The binder covers a surface of strands and loops on a TNase-like domain-containing protein from Sphingomonadales, a surface that mixes hydrophobic, basic and acidic side chains. The binder itself is a helical miniprotein of 94 residues.

Target sequence: MVGVWWFASQSTEAEQGWTKVTTHFALCGVGPREEGCVVDGDTVLIGVLIGAGPQKRRIRLTGFDTPELDGACDAERKLARTAKARLHRWLGQGPFEWDGGDNPPRDQYGRELRAARRIADDGSEETLAEYMIASGLAANNGWGQTPGDWCT

Starting binder: DELRRILRRFRRVLNRFARVDLMHDIALYTDDPERKRRKIEEFREEARELVRLIEEFIRDLERYEPGSEEARRIKEYILRVLRNALEWLREVLA

Computed backbone of the complex, before any changes:
Amino acid sequence: MVGVWWFASQSTEAEQGWTKVTTHFALCGVGPREEGCVVDGDTVLIGVLIGAGPQKRRIRLTGFDTPELDGACDAERKLARTAKARLHRWLGQGPFEWDGGDNPPRDQYGRELRAARRIADDGSEETLAEYMIASGLAANNGWGQTPGDWCT
Amino acid sequence: DELRRILRRFRRVLNRFARVDLMHDIALYTDDPERKRRKIEEFREEARELVRLIEEFIRDLERYEPGSEEARRIKEYILRVLRNALEWLREVLA
């Protein structure tokens, strides 16, 4: 009984395509990067800035929506900068996982759509979406949700 | 002294390249057609200026005579990076 459950659990996680990410993410636009960088509060890039390497990959971290860096008002633009810094900090806390495996869904801009999480030593799940939403810097962007209005 | 100036110039080019790379992605993700058009033009203007700066830097580096084996390796590395950056810029501007 236990062994069958264990195999079923392992199969379910493998089918969701969770893979370990050890990439170091710098801030985009500040200087050369060797692995990846943070574009804004919900988008990262992977790929060497300089030198011959794989094509640049663009990832939209799912489960939340953040203010736009070029948003309509000063409050939104300020929150966007804070959200970018908060994402950069979370990514820098150590390895994490994201889903989607080798062939994730993509949005209209070609960004890979991936949820991100950490599994603590006690087995508890810490999702990036919960972290960002709890910080007040992101809104839940589940199906049917209105993107945040950051200017009110 | 001259190597120090080269390294400072290289850092400036790398910082500008990083900014141009980010501008490209921001333009890509812009939904509003008029704002997107404006961001594409801003990106292309900065990219064209960066092309000119890199081309000039490569010409200056090719004339630079390193005074040590370490300086030679640094020159060769910088040239390789600059040529790769130029190739990418020309491709995205095409």
């Amino acid at each position: 009984m236990v062994g069958v459950w264990w195999f079923a659990s392992q199969s379910t996680e493998a089918e969701q395509g969770w893979t370990k990410v050890t990439t170091h993410f710098a801030l985009c636009g500040v200087g050369p990067r060797e692995e990846g960088c943070v574009v804004d509060g919900d988008t990262v890039l992977i790929g060497v800035l300089i030198g011959a390497g794989p094509q640049k990959r663009r990832i939209r971290l799912t489960g939340f929506d953040t203010p736009e860096l070029d948003g309509a008002c000063d409050a939104e633009r300020k929150l966007a900068r804070t959200a970018k810094a908060r994402l950069h900090r979370w990514l820098g806390q150590g390895p994490f996982e994201w889903d989607g495996g080798d062939n994730p869904p993509r949005d209209q801009y070609g960004r890979e759509l991936r949820a991100a999480r950490r599994i603590a030593d006690d087995g508890s799940e810490e999702t990036l979406a919960e972290y960002m939403i709890a910080s007040g810097l992101a809104a839940n962007n589940g199906w049917g949700q209105t993107p945040g209005d950051w200017c009110t | 002294d001259e190597l120090r100036r080269i390294l400072r110039r290289f850092r400036r080019v790398l910082n500008r390249f990083a900014r141009v790379d980010l501008m490209h992605d921001i333009a890509l993700y812009t939904d509003d057609p008029e704002r997107k058009r404006r961001k594409i033009e801003e990106f292309r203007e900065e990219a064209r200026e960066l092309v000119r700066l890199i081309e000039e830097f490569i010409r200056d580096l090719e004339r630079y005579e390193p005074g040590s084996e370490e300086a030679r390796r640094i020159k060769e590395y910088i040239l390789r990076v600059l040529r790769n950056a130029l190739e990418w810029l020309r491709e995205v501007l095409a």

All structures and effects described here are computed predictions, plausible but never checked by measurement. Each trial makes one or more swaps in the binder and is compared with the best design so far.

## Trial 1

What does Phe17His/Leu22Asp/Asp25Glu do to the binder's first helix? Phe17 rests on target Leu49, Leu22 on target Cys28, Gly29 and Val39, and Asp25 forms salt bridges with target Lys56 and Arg58.

Prediction: The swaps are expected to reduce affinity greatly, and the binder cannot be placed reliably. Burying a charge at position 22 is a plausible cause, though the effects cannot be separated.

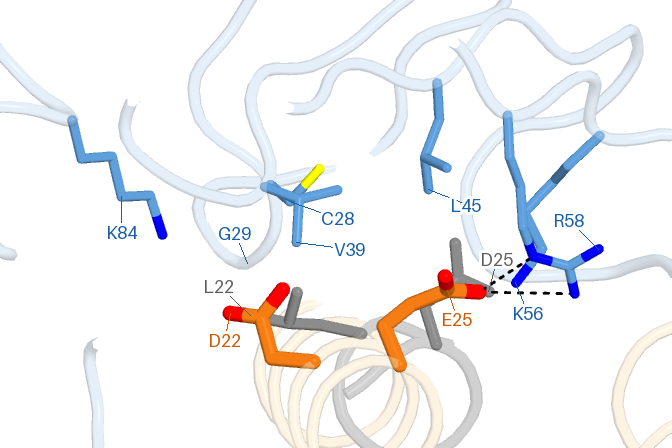
Asp25Glu and Leu22Asp, with old side chains in gray, new ones in orange, and target residues including Val39, Lys56 and Arg58 in blue. The close-ups each come from a single predicted structure, whose polar contacts are dashed; the discussion ignores those that don't recur across predictions.

## Trial 2

How does Phe17Leu/Leu22Phe/Asn84Met fare? Phe17 and Leu22 make the same nonpolar contacts, while Asn84, in the third helix, lies against target Gly51.

Prediction: Affinity is expected to be sharply reduced, with no dependable model of the complex. Phenylalanine may be too bulky for the space Leu22 fills, but the other swaps could contribute.

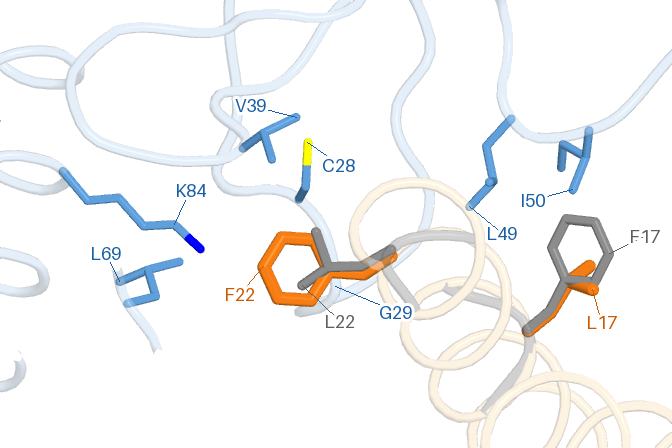
Leu22Phe and Phe17Leu, overlaid on the earlier design's pose, near target Cys28, Val39 and Leu49.

## Trial 3

What follows from Asp21Glu alone? Asp21, in the first helix, pairs with target Arg33 and Lys56 and touches Leu49.

Prediction: This swap is expected to enhance affinity, and it is carried forward. Glu21 keeps both salt bridges and leans on target Leu45 instead of Leu49. Binder Arg11 and Ala18 gain contacts with target Pro32 and Leu49, respectively, while binder Leu28 eases off target Arg58. The extra methylene probably lets the acid reach its partners more comfortably.

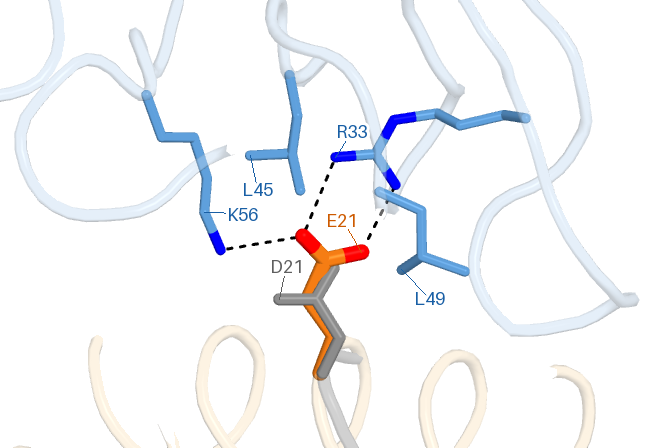
Asp21Glu among target Arg33, Leu45, Leu49 and Lys56.

## Trial 4

What is the effect of Tyr29Trp/Val81Tyr? Tyr29, at the end of the first helix, sits among target Thr43, Arg58, Tyr109 and Arg111 and hydrogen-bonds to Arg58. Val81, in the third helix, touches target Ile50.

Prediction: The pair is expected to reduce affinity severely, leaving the binder's placement uncertain. Both new side chains are larger, so either may crowd its site.

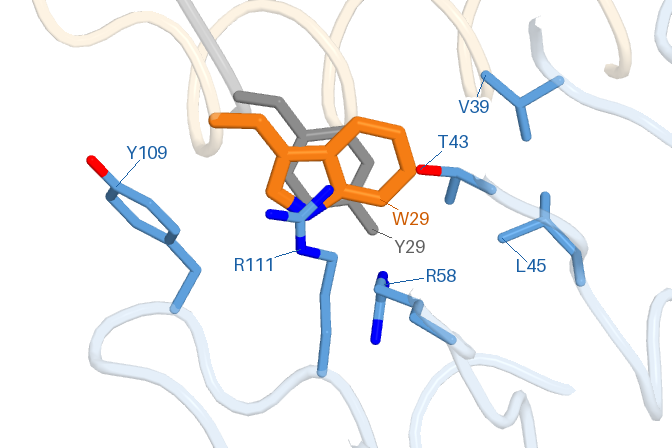
Tyr29Trp beside target Thr43, Arg58, Tyr109 and Arg111.

## Trial 5

What about Asp31Tyr, in the loop after the first helix? Asp31 hydrogen-bonds to target Tyr109.

Prediction: A large reduction in affinity is expected. The hydrogen bond disappears, the new ring only grazes target Gln145, and binder Tyr29 loses contact with target Thr43. The loop seems to give up a polar anchor for little in return.

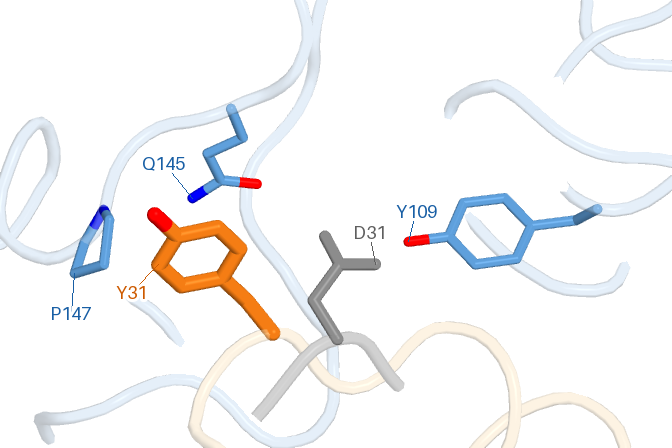
Asp31Tyr with target Tyr109, Gln145 and Pro147.

## Trial 6

How does the first helix respond to Ala18Tyr/Leu28Glu/Tyr29Asn? Ala18 lies against target Gly29, Gly31 and Leu49, Leu28 skims target Arg58 and Tyr109, and Tyr29 fills its site beside target Thr43.

Prediction: Together they are expected to reduce affinity greatly, and no trustworthy arrangement emerges. A ring at position 18 may collide with the target's glycine-rich loop, while asparagine probably cannot replace the aromatic packing of Tyr29. Neither explanation is tested alone.

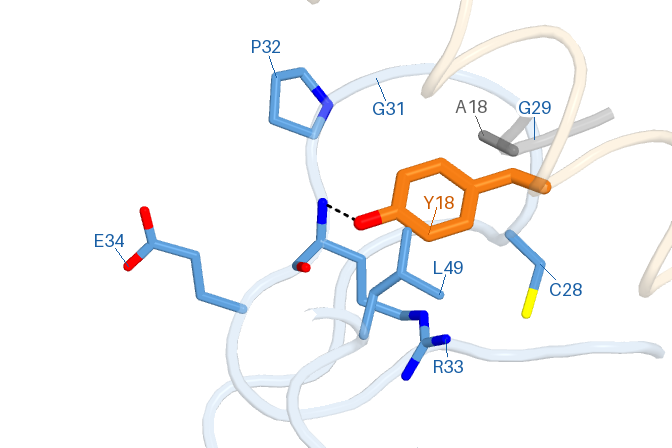
Ala18Tyr facing target Gly29, Gly31, Pro32 and Leu49.

## Trial 7

What comes of Phe17Leu/Asp25Glu/Arg35Lys? Phe17 touches target Leu49, and Asp25 now rests on target Leu45 and pairs with Arg58. Arg35, in the second helix, forms a salt bridge with target Asp70.

Prediction: Enhanced affinity is expected, so this becomes the best design so far. Leu17 touches target Leu49 and Ile50. Glu25 bridges target Lys56 and Arg58 and adds contact with Val39. Lys35 hydrogen-bonds to the backbone of target Asp70 in place of the salt bridge, and binder Arg11 and Ala18 lose the contacts gained in trial 3.

Glutamate's reach and leucine's fit may both help, but neither can take sole credit. Their presence here also suggests that the Leu22 swaps mattered in trials 1 and 2.

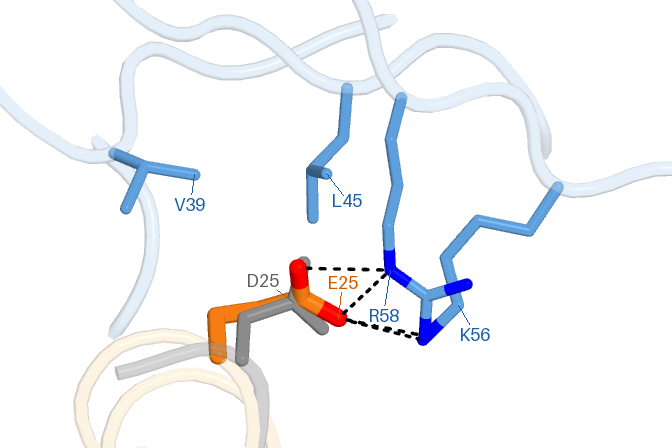
Asp25Glu with target Val39, Leu45, Lys56 and Arg58.

## Trial 8

Where does Glu21Asp/Leu28Met lead? Glu21 pairs with target Arg33 and Lys56 and lies across Leu45 and Leu49, while Leu28 only brushes target Arg58 and Tyr109.

Prediction: The swaps are expected to reduce affinity strongly. Met28 settles against target Arg58 and Asp21 retains the salt bridges, but Asp21 misses target Leu45, and binder Glu25 loses target Val39. As in trial 3, length at position 21 appears to matter, although methionine may share the blame.

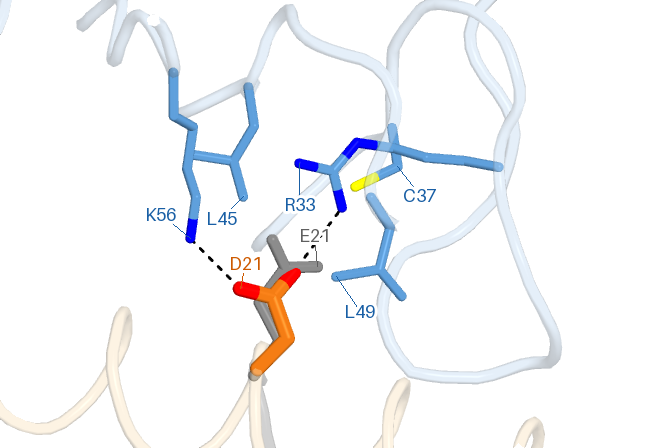
Glu21Asp near target Arg33, Leu45, Leu49 and Lys56.

## Trial 9

What happens with Asp31Arg/Lys35Arg? Asp31 hydrogen-bonds to target Tyr109, and Lys35 to the backbone of target Asp70.

Prediction: This pair is expected to enhance affinity, and both swaps are kept. Arg31 lies against target Glu68, making a salt bridge and a backbone hydrogen bond. The restored Arg35 bridges target Glu68 and Asp70, keeps the backbone bond and touches Ala72. The arginines likely suit this acidic loop because their broad, positive tips can engage several oxygens at once.

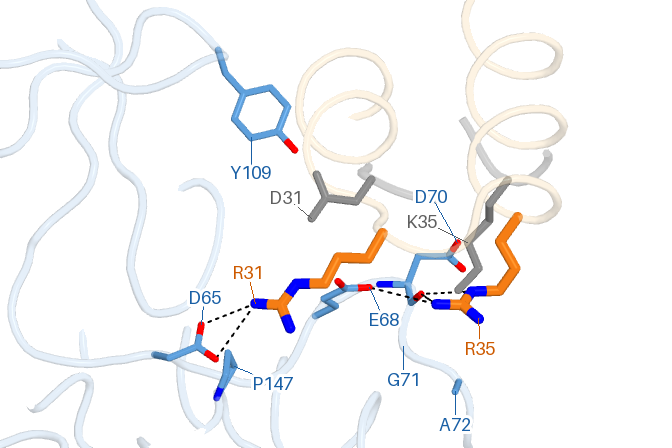
Lys35Arg and Asp31Arg alongside target Glu68, Asp70, Ala72 and Tyr109.

## Trial 10

How does Glu25Phe/Ala85Ser compare? Glu25 bridges target Lys56 and Arg58 while touching Val39 and Leu45. Ala85, in the third helix, scarcely reaches target Ile50.

Prediction: Greatly reduced affinity is expected, and the complex cannot be modelled with confidence. Putting a bulky, uncharged ring beside two basic residues is the likelier cause, since Ala85 is peripheral.

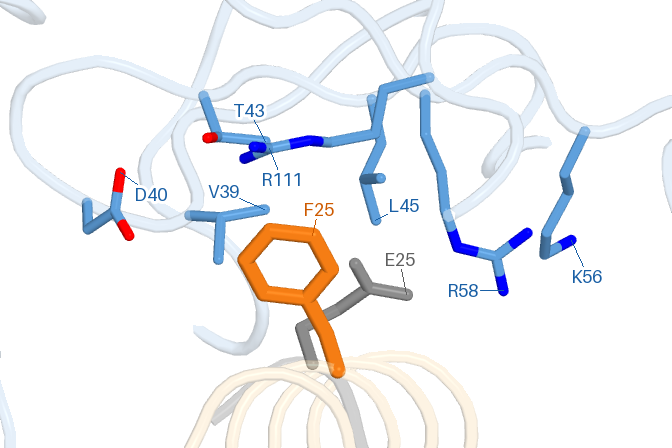
Glu25Phe amid target Val39, Leu45, Lys56 and Arg58.

## Trial 11

What does Leu28Ile do? Leu28 makes only glancing contact with target Arg58 and Tyr109.

Prediction: Affinity is expected to be essentially unchanged, so leucine stays. Ile28 rests against target Tyr109, but this contact apparently adds little.

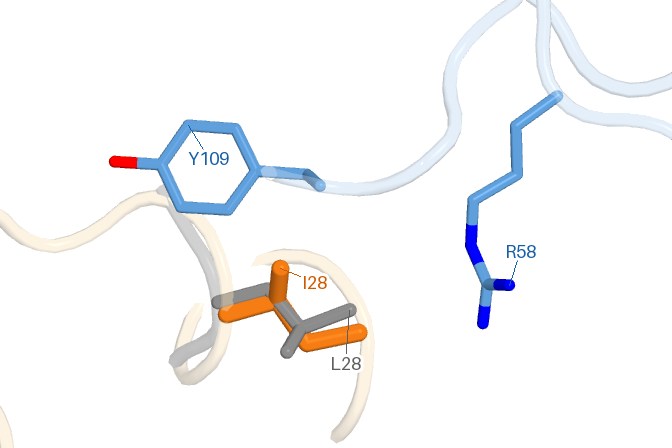
Leu28Ile next to target Arg58 and Tyr109.

## Trial 12

How does the binder's loop take Thr30His? Thr30 sits just within reach of target Glu68 and Asp70.

Prediction: The swap is expected to reduce affinity. His30 touches and hydrogen-bonds to target Asp70, but binder Arg31 loses its packing and salt bridge with target Glu68, and binder Tyr29 parts from target Thr43. The disturbance to its neighbours probably outweighs the new bond.

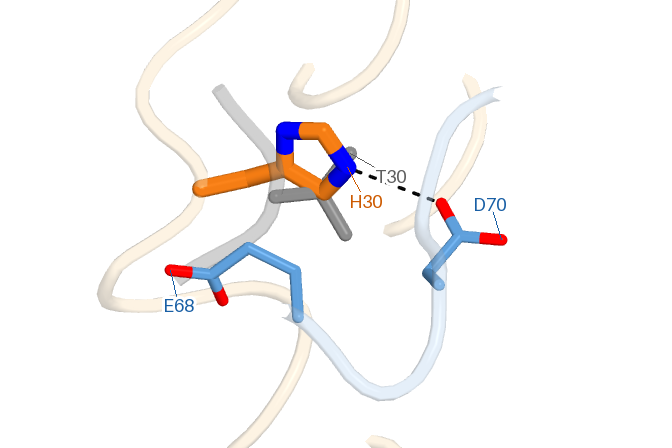
Thr30His beside target Glu68 and Asp70.

## Trial 13

What results from Arg35Gly? Arg35 engages target Glu68, Asp70 and Ala72.

Prediction: Glycine here is expected to reduce affinity sharply. It makes no lasting contact, and binder Arg31 no longer rests on target Glu68. The missing salt bridges are the likely reason, and glycine may also loosen the second helix.

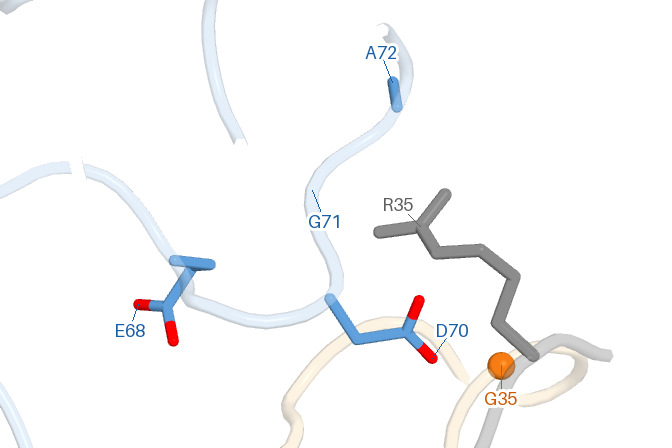
Arg35Gly opposite target Glu68, Asp70, Gly71 and Ala72.

## Trial 14

What about Arg11Asn/Arg31Pro/Ala85Leu? Arg11, in the first helix, has no persistent partner, Arg31 pairs with target Glu68, and Ala85 grazes target Ile50.

Prediction: A steep reduction in affinity is expected, with no reliable placement of the binder. Proline lacks both a positive charge and a backbone NH, and could distort the loop, though the other swaps cannot be ruled out.

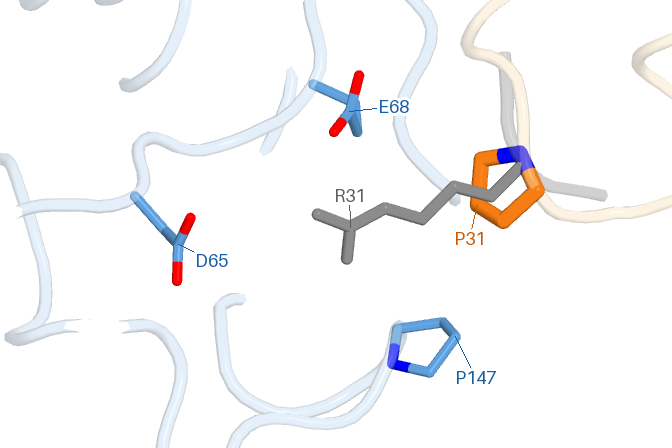
Arg31Pro near target Asp65, Glu68 and Pro147.

## Trial 15

How does Arg35Leu fare? Arg35 bridges target Glu68 and Asp70, bonds to the latter's backbone and touches Ala72.

Prediction: Leucine is expected to reduce affinity. It still leans on target Asp70, and binder Thr30 gains a hydrogen bond to that residue, but the salt bridges are gone. These contacts may explain why the loss is smaller than with glycine.

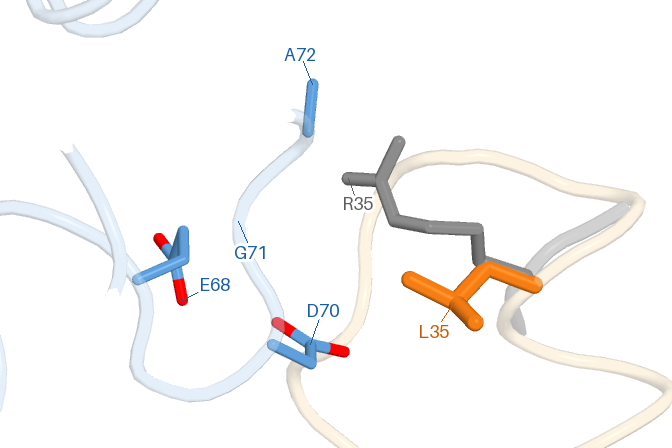
Arg35Leu with target Glu68, Asp70, Gly71 and Ala72.

## The best design overall

The design from trial 9 ranks highest, with predicted affinity far above that of the start. It differs from the start by Phe17Leu/Asp21Glu/Asp25Glu/Asp31Arg.

Final binder: DELRRILRRFRRVLNRLARVELMHEIALYTRDPERKRRKIEEFREEARELVRLIEEFIRDLERYEPGSEEARRIKEYILRVLRNALEWLREVLA

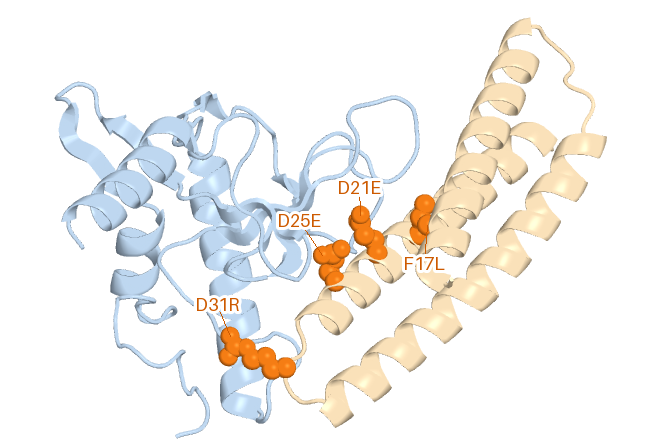
The final complex, with the target in pale blue, the binder in pale orange, and side chains that differ from the start as orange spheres.

## What does this target want from a binder?

The predictions favor long, charged side chains matched to two oppositely charged patches. Glutamates at binder positions 21 and 25 together reach target Arg33, Lys56 and Arg58 while lying over Leu45. Arginines at binder positions 31 and 35 meet target Glu68 and Asp70, supported by binder Lys39.

Around these, the favored design has closely fitted packing: Leu17 on target Leu49 and Ile50, small Ala18 against target Gly29 and Gly31, Leu22 on target Cys28 and Val39, Tyr29 among target Thr43, Tyr109 and Arg111, and Val81 on target Ile50. Evidence for these positions comes only from combined swaps.

The predictions argue against shortening Glu21, replacing Arg35 with glycine or leucine, and placing histidine at 30 or tyrosine at 31. With less certainty, they disfavor larger rings at 18, 22, 25, 29 or 81, an acid at 22, asparagine at 29 and proline at 31. A new contact is worth weighing against what its neighbours lose.